# Reading a nanobody interface with SsgD

The target, SsgD from Streptomyces: MLRTVEQSIPAHLVNGTPPIASMTVRLVYTADDPLAVRMTFPAAASLHGSSVTWVFARDLLDSGLRAPSGRGDVRIRPCGRTRTTVELRSPQGVALLRFATGRLRHFLLHSYTAVPADLESRALGIDAALAALLPGARDTQE

The starting nanobody: QVQLQESGGGLVQPGGSLRLSCAASGTTFLFFGTGWYRQAPGKERELVASIDFATGPKYAESVEGRFTISRDNVKNTLYLQMNSLKPEDTAMYYCRDAISGSWGQGTQVTVSS

This is the structural model for those sequences.
């Protein structure tokens, strides 16, 4: 049974001045942590050779492909019909990354093959189906 | 294509201070991995300070507590504030952008009495 889904996706840094820098990021979903997506930046983007991973909700990625979503360190919103902007916030500033929406959607579809959305909600004992119909849905398990 | 231009080097006495600047054009490279390297005559180029978006500033042990890296994202400029300078800090200083792999032309720092 598939436990891990991963996909390398081109990202374009769009913080202001053209030309836009590009890099390949790796998205990972694993059944062992069914609510989360991991986005890993290549070690080559750091002068000390360390890769960095951002962790955020799968539901945030899914919602963000359709409408502006998230209020924390990771915010996701559509940019036209074919692109999606992922905003990463840190004490160092704000990174705006643009992805092809189709590539992000393909990743999500594969992640739902590993753990369907309705199965994750039942497995964690959360009223996620009801919460997902309301703005500011809970992201904690109890 | 990234264009990098360092400035702010010069001759100072031991214990003095200098502020180096690196102006970048052609990209927003200063947002991820950028840093300062130095090369003394006959030595290899070494990383002295770096900053990236996710982890913030890091320093070589030889300069920690004396040097401070910072950046101005509006001006697309990287800075190195160098305090308590020592003769061992004498070197050509270069800035670098990790994503493009670009180097600047360098600026000379000379610390002598």
């Amino acid at each position: 049974m598939l436990r891990t889904v991963e996909q390398s996706i081109p990202a374009h840094l769009v913080n202001g001045t053209p030309p836009i820098a590009s890099m390949t990021v790796r998205l990972v979903y694993t059944a062992d942590d069914p609510l989360a997506v991991r986005m890993t930046f290549p070690a080559a983007a750091s002068l000390h050779g360390s890769s960095v991973t951002w962790v955020f909700a799968r539901d945030l990625l899914d919602s963000g492909l359709r409408a502006p979503s998230g209020r924390g360190d990771v915010r996701i919103r559509p940019c036209g019909r074919t692109r999606t902007t992922v905003e990463l916030r840190s004490p160092q500033g704000v990174a705006l990354l643009r992805f092809a929406t189709g590539r992000l959607r393909h990743f999500l579809l594969h992640s739902y093959t590993a753990v369907p959305a309705d199965l994750e909600s039942r497995a964690l004992g959360i009223d996620a189906a009801l919460a997902a119909l309301l703005p500011g849905a809970r992201d904690t398990q109890e | 294509q990234v264009q990098l231009q360092e400035s702010g080097g010069g001759l100072v006495q031991p214990g003095g201070s200098l502020r180096l600047s690196c102006a970048a054009s052609g990209t927003t490279f200063l947002f991820f991995g950028t840093g300062w390297y130095r090369q003394a005559p006959g030595k290899e180029r070494e990383l002295v300070a770096s900053i990236d978006f996710a982890t913030g500033p890091k320093y070589a042990e030889s300069v920690e507590g004396r040097f401070t890296i910072s950046r101005d994202n509006v001006k697309n400029t990287l800075y190195l504030q160098m305090n308590s300078l020592k003769p061992e800090d004498t070197a050509m200083y270069y800035c670098r952008d990790a994503i493009s792999g670009s180097w600047g032309q360098g600026t000379q720092v000379t610390v002598s009495s």

The site spans a helix and loop at target A44–H48, a stretch from L13 to M23, and strands bearing the hydrophobic F41, W54, L88 and V94–L97, with Q92 in an adjoining turn. Numbering is sequential along each chain and follows no antibody scheme.

All structures and binding effects here are computed, not measured. Each variant is compared with the baseline, the best design so far.

## 1. D52→V and F53→L

In CDR2, D52 hydrogen-bonds to target S46, while F53 lies against target W54, L88–S90 and G93–A95. With these swaps, the binder is predicted to hold the target more loosely, so both are dropped. No reliable pose emerges. Losing the hydrogen bond may matter, but neither swap is tested alone.

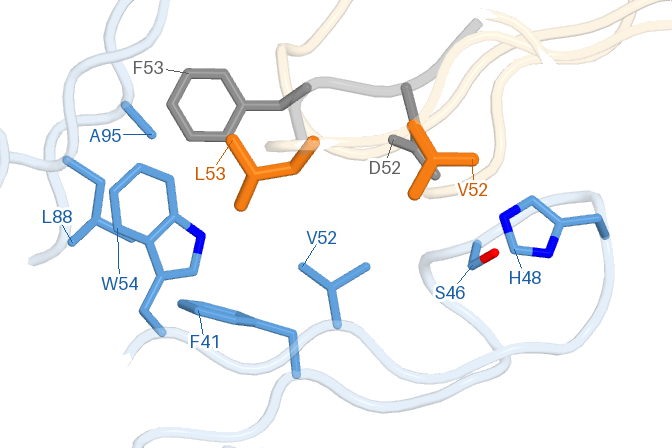
D52→V and F53→L near target S46, W54 and L88, with old side chains gray, new ones orange and target residues blue. Only one of the repeated predictions is pictured each time, with dashes for its possible hydrogen bonds; the discussion ignores those that don't recur across predictions.

## 2. G35→M and D52→N

G35 in CDR1 grazes target L47, and binder D52 bonds to target S46. After the swaps, the binder is expected to bind more loosely, and the baseline stands. Its placement is uncertain. Methionine may crowd the space glycine leaves, or neutral asparagine may be a poorer partner for the serine.

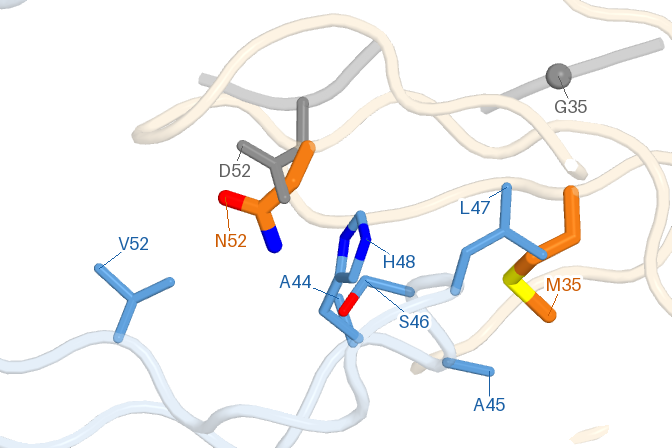
G35→M and D52→N beside target A44–H48.

## 3. F31→T and F53→L

F31 in CDR1 touches target L13, N15 and A95, and binder F53 covers the patch around target W54. By the model's reckoning, this variant is a stronger binder, and it becomes the baseline.

T31 retains contact with target A95. L53 keeps most of the patch and a backbone hydrogen bond to target S90, while binder S50 and I51 gain packing against target H48 and Q92, respectively. Smaller side chains may let the loops settle closer. Since leucine is tolerated here, suspicion in variant 1 shifts toward valine.

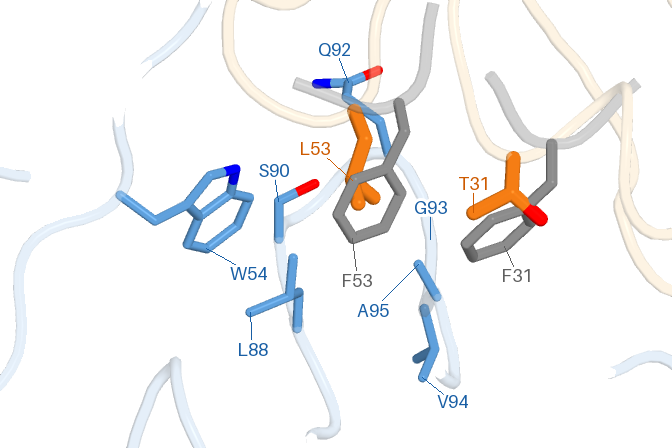
F31→T and F53→L with target W54, L88, S90 and A95.

## 4. F29→I and A98→Y

F29 in CDR1 rests on target A21, and A98 in CDR3 on target S46 and L47. For this pair, the prediction is much looser binding, and neither is kept. There is no dependable structure to inspect, but tyrosine may be too bulky for alanine's place against the loop.

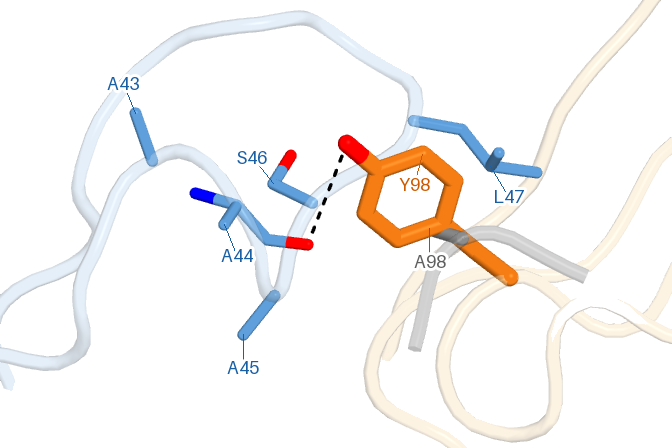
A98→Y beside target A43–L47.

## 5. L53→M and G56→R

In CDR2, L53 contacts target W54, L88 and their neighbors, while G56 brushes target Q92. After these swaps, modelled binding is far weaker, so the baseline holds. The complex cannot be placed confidently. Flexible methionine may fit less well, or the loop may not accept a large, charged residue in place of glycine.

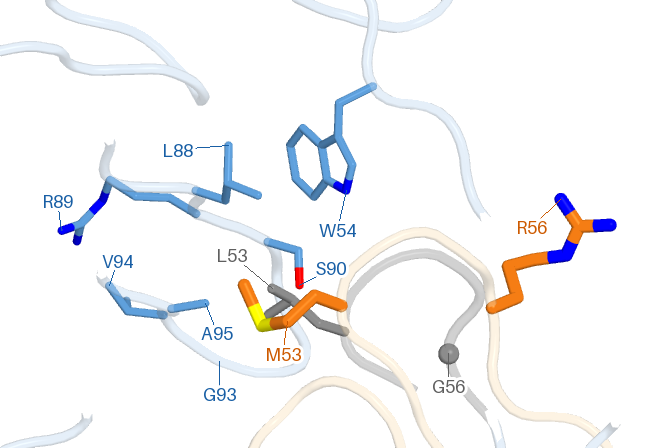
L53→M and G56→R with target W54, L88 and S90.

## 6. S50→E

S50 in CDR2 sits against target L47 and H48 and hydrogen-bonds to the histidine. The model rates this variant a stronger binder, and the swap carries forward.

E50 hydrogen-bonds to target S46 and H48 and to the backbone of L47 and H48. Framework Y37 now meets target L47, and the binder's own L47 meets target H48, although binder F32 leaves target A45. This lone swap earns the credit, probably because glutamate's longer reach brings a carboxylate to several donors in one loop.

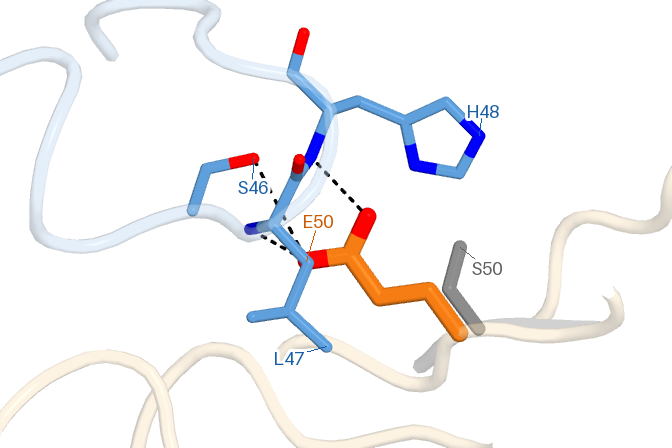
S50→E with target S46, L47 and H48.

## 7. L30→S and G33→A

In CDR1, L30 has no persistent target contact, and G33 shares a backbone hydrogen bond with target A45. After the swaps, the binder is predicted to bind more tightly, making this the baseline.

A33 packs against target S46, while S30 skims target L13 and I20. Binder T28 gains a hydrogen bond to target N15, and T31 one to the backbone of target V94. Binder E50 gives up its bonds to target S46 and the H48 backbone. CDR1 appears to reseat, though either swap could be responsible.

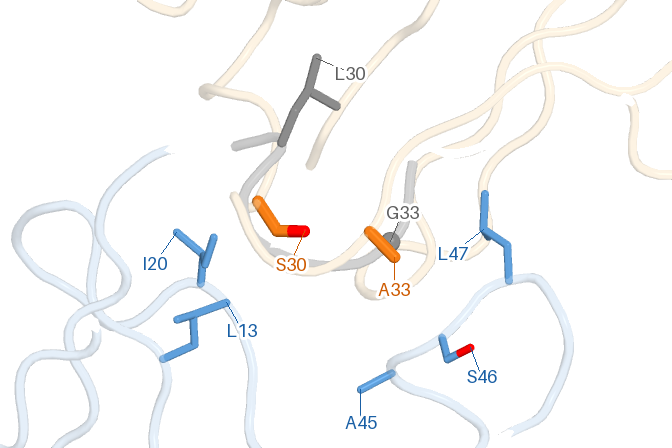
L30→S and G33→A with target L13, I20, A45 and S46.

## 8. T31→F and S100→P

Binder T31 touches target V94 and bonds to its backbone, while S100 in CDR3 has no regular partner. Here the computed binding is looser, and both swaps are discarded.

F31 only grazes target N15, Q92 and V94, as P100 does target A21. Binder T28 loses its bond to target N15, and F32 its contact with target L13. Either the added ring or proline's rigidity may disturb how the loops sit.

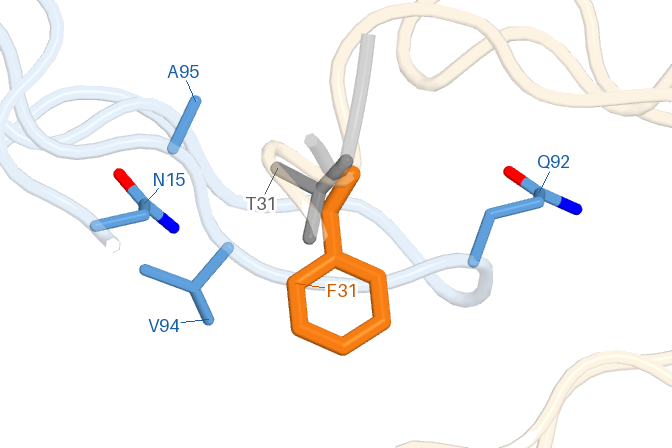
T31→F near target N15, Q92, V94 and A95.

## 9. T31→I and F32→G

Binder T31 engages target V94, and neighboring F32 nestles among target L13, F41, A95 and L97. By the model's estimate, this variant is a weaker binder, so the baseline remains.

G32 scarcely reaches target A45. I31 now contacts target L13, F41, W54 and A95, and binder T28 loses its bond to target N15. Isoleucine seems to move into the vacated hydrophobic space without fully replacing the ring.

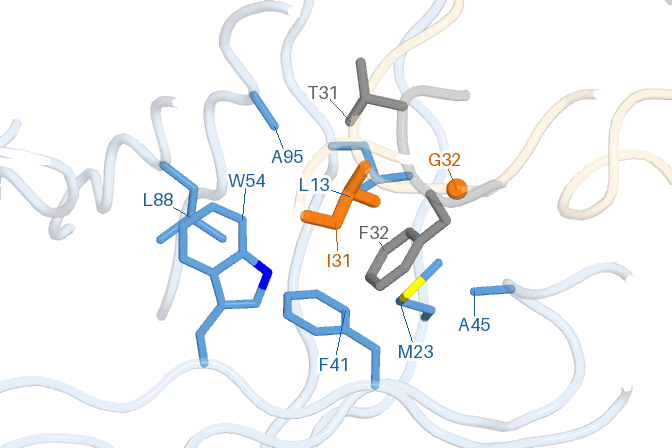
T31→I and F32→G near target L13, F41, W54 and A95, with the old binder laid onto the new pose.

## 10. T27→A and A98→W

T27 in CDR1 lightly touches target I20, and binder A98 lies against target A45–L47. With this pair, predicted binding is much looser, and neither swap survives.

A27 brushes target N15 and T17. W98 reaches target L13, A21, M23 and A45 and bonds to the A44 backbone, but binder Y37 and R96 lose target L47. The indole may gain its contacts by displacing others. Together with variant 4, this suggests that position 98 suits a small residue.

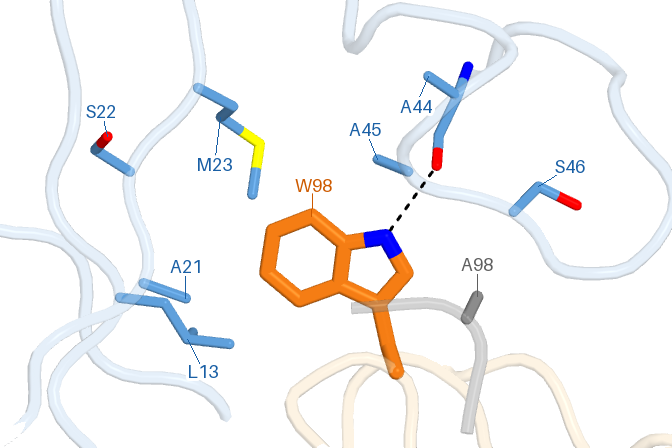
A98→W among target L13, A21, M23, A44 and A45.

## 11. T31→L and R96→Y

Binder T31 bonds to the backbone of target V94, and R96 in CDR3 leans on target L47. After the swaps, binding is expected to be far weaker, leaving the baseline unchanged. No trustworthy pose explains why. Leucine lacks threonine's hydroxyl, and a rigid tyrosine may not reproduce arginine's packing.

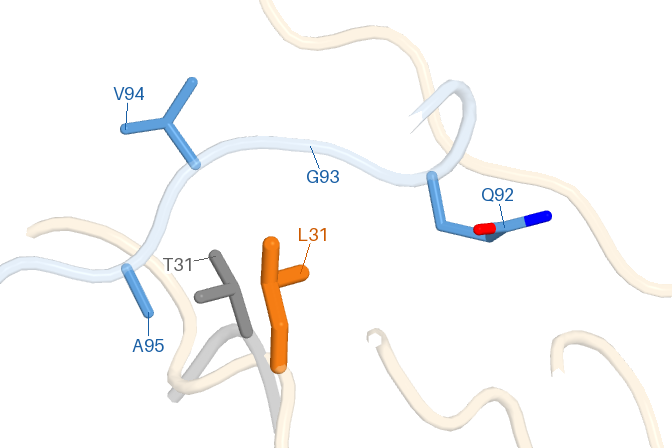
T31→L beside target Q92–A95.

## 12. F29→G and T31→F

Binder F29 now has no stable target contact, while T31 still holds target V94. The model judges this variant a stronger binder, and it becomes the baseline.

G29 just reaches target V94. F31 rests on target Q92 and pairs its backbone with V94. Binder T28 trades its earlier bond for bonds to the backbone of target V14 and N15, while framework R71 loses its bond to target Q92. T31→F also appears in the losing variant 8, so context matters: glycine may free CDR1 to accommodate the ring, or proline may have caused that loss.

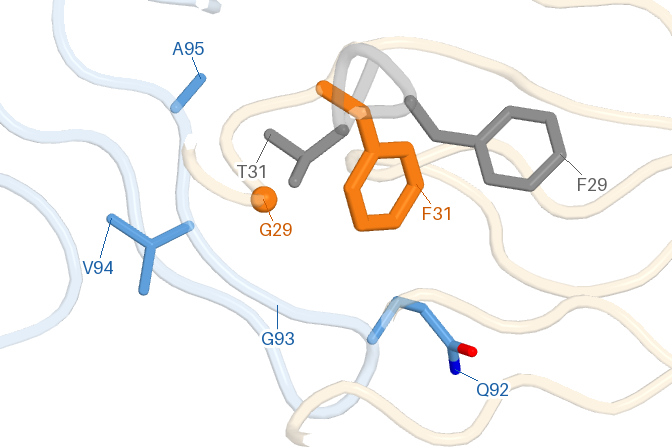
F29→G and T31→F beside target Q92–A95.

## 13. G56→Q and P57→V

Both CDR2 residues make only glancing contact with target Q92. For these swaps, the prediction is much looser binding, so neither is retained. The pose is unresolved, and such light contacts do not explain the loss. Glycine and proline may instead maintain the loop's shape.

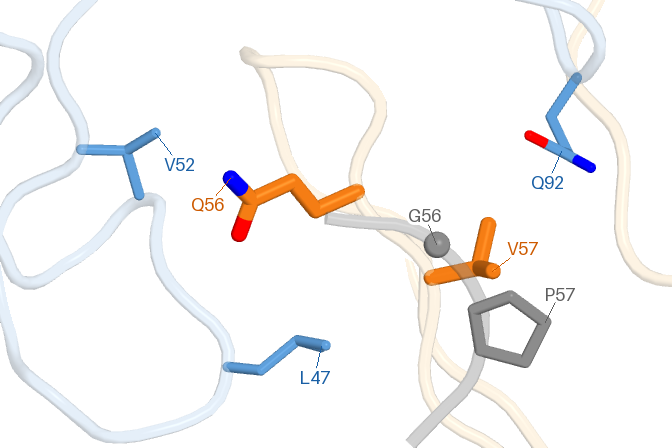
G56→Q and P57→V near target L47, V52 and Q92.

## 14. D52→L and D97→Y

Binder D52 by now only skims target S46, H48 and Q92, and D97 in CDR3 grazes target N15. After the swaps, the binder is predicted to bind more tightly, and both carry forward.

L52 packs against target S46 and H48, while Y97 brushes target L47. Removing poorly paired charges may lower the cost of shedding water, though the swaps cannot be separated. Unlike variants 1 and 2, this one replaces a D52 that no longer hydrogen-bonds to the target.

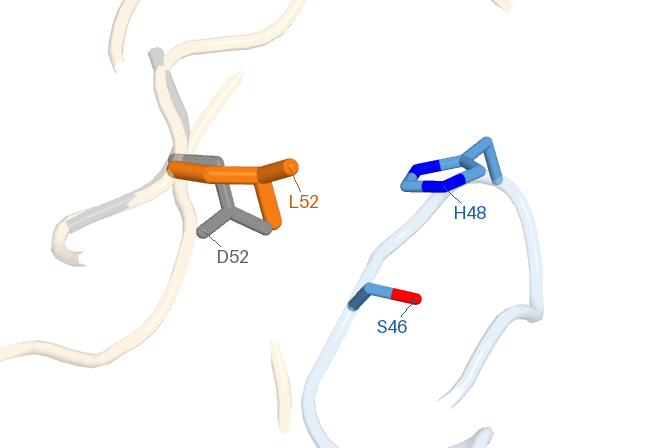
D52→L with target S46 and H48.

## 15. I51→V and L53→S

In CDR2, I51 touches target Q92, and L53 spans target W54, L88, S90 and Q92–A95. By the model's reckoning, this variant is a far weaker binder, and it is set aside. No convincing pose results. Small, polar serine probably leaves the hydrophobic patch poorly covered, and shortening I51 may contribute.

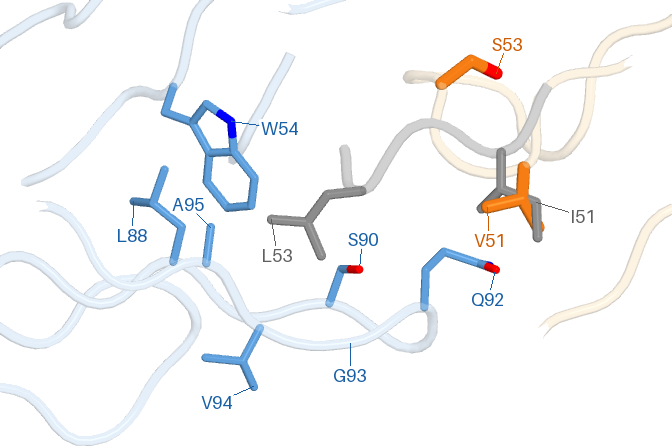
I51→V and L53→S near target W54, L88 and Q92, with the variant laid onto the earlier design's pose.

## 16. F32→Y and L52→P

Binder F32 is surrounded by target L13, M23, F41, A45, L88, A95 and L97, while binder L52 meets target S46 and H48. With these swaps, computed binding is much looser, and the baseline stays. The arrangement is uncertain. Tyrosine may bury an unpaired hydroxyl, or proline may distort CDR2.

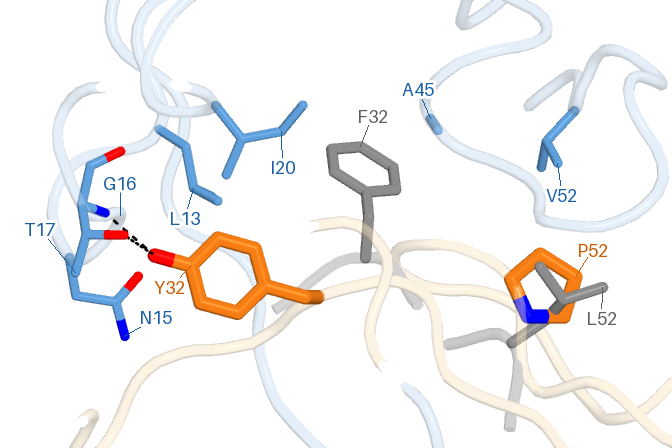
F32→Y and L52→P with target L13, N15, A45 and V52.

## What SsgD asks of a binder

The best design, from variant 14: QVQLQESGGGLVQPGGSLRLSCAASGTTGSFFATGWYRQAPGKERELVAEILLATGPKYAESVEGRFTISRDNVKNTLYLQMNSLKPEDTAMYYCRYAISGSWGQGTQVTVSS

It carries F29→G, L30→S, G33→A, S50→E, D52→L, F53→L and D97→Y, with position 31 back to phenylalanine. It is predicted to bind far better than the start, in a confidently modelled pose.

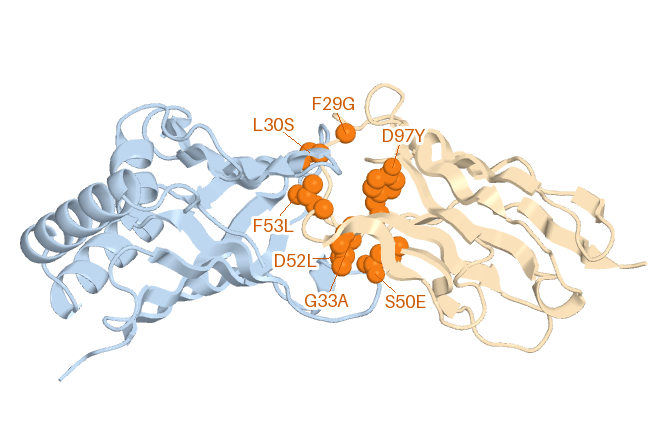
The whole final complex, with the target pale blue, the binder pale orange and side chains that differ from the start as orange spheres.

The predictions favor two hydrophobic anchors: phenylalanine at binder position 32, among target L13, M23 and F41, and leucine at 53, against target W54 and L88. At the target's S46–H48 loop, they favor a hydrogen-bonding glutamate at binder position 50, the only swap tested alone, supported by leucine at 52, alanines at 33 and 98, and framework Y37 and L47. CDR1 adds hydrogen bonds to the target backbone at V14, N15, V94 and L96, so its conformation probably matters alongside its side chains.

The predictions disfavor large aromatics at binder position 98, glycine or tyrosine at 32, serine or methionine at 53, proline at 52, and replacement of G56 and P57. These cautions are tentative, because each rests on paired swaps.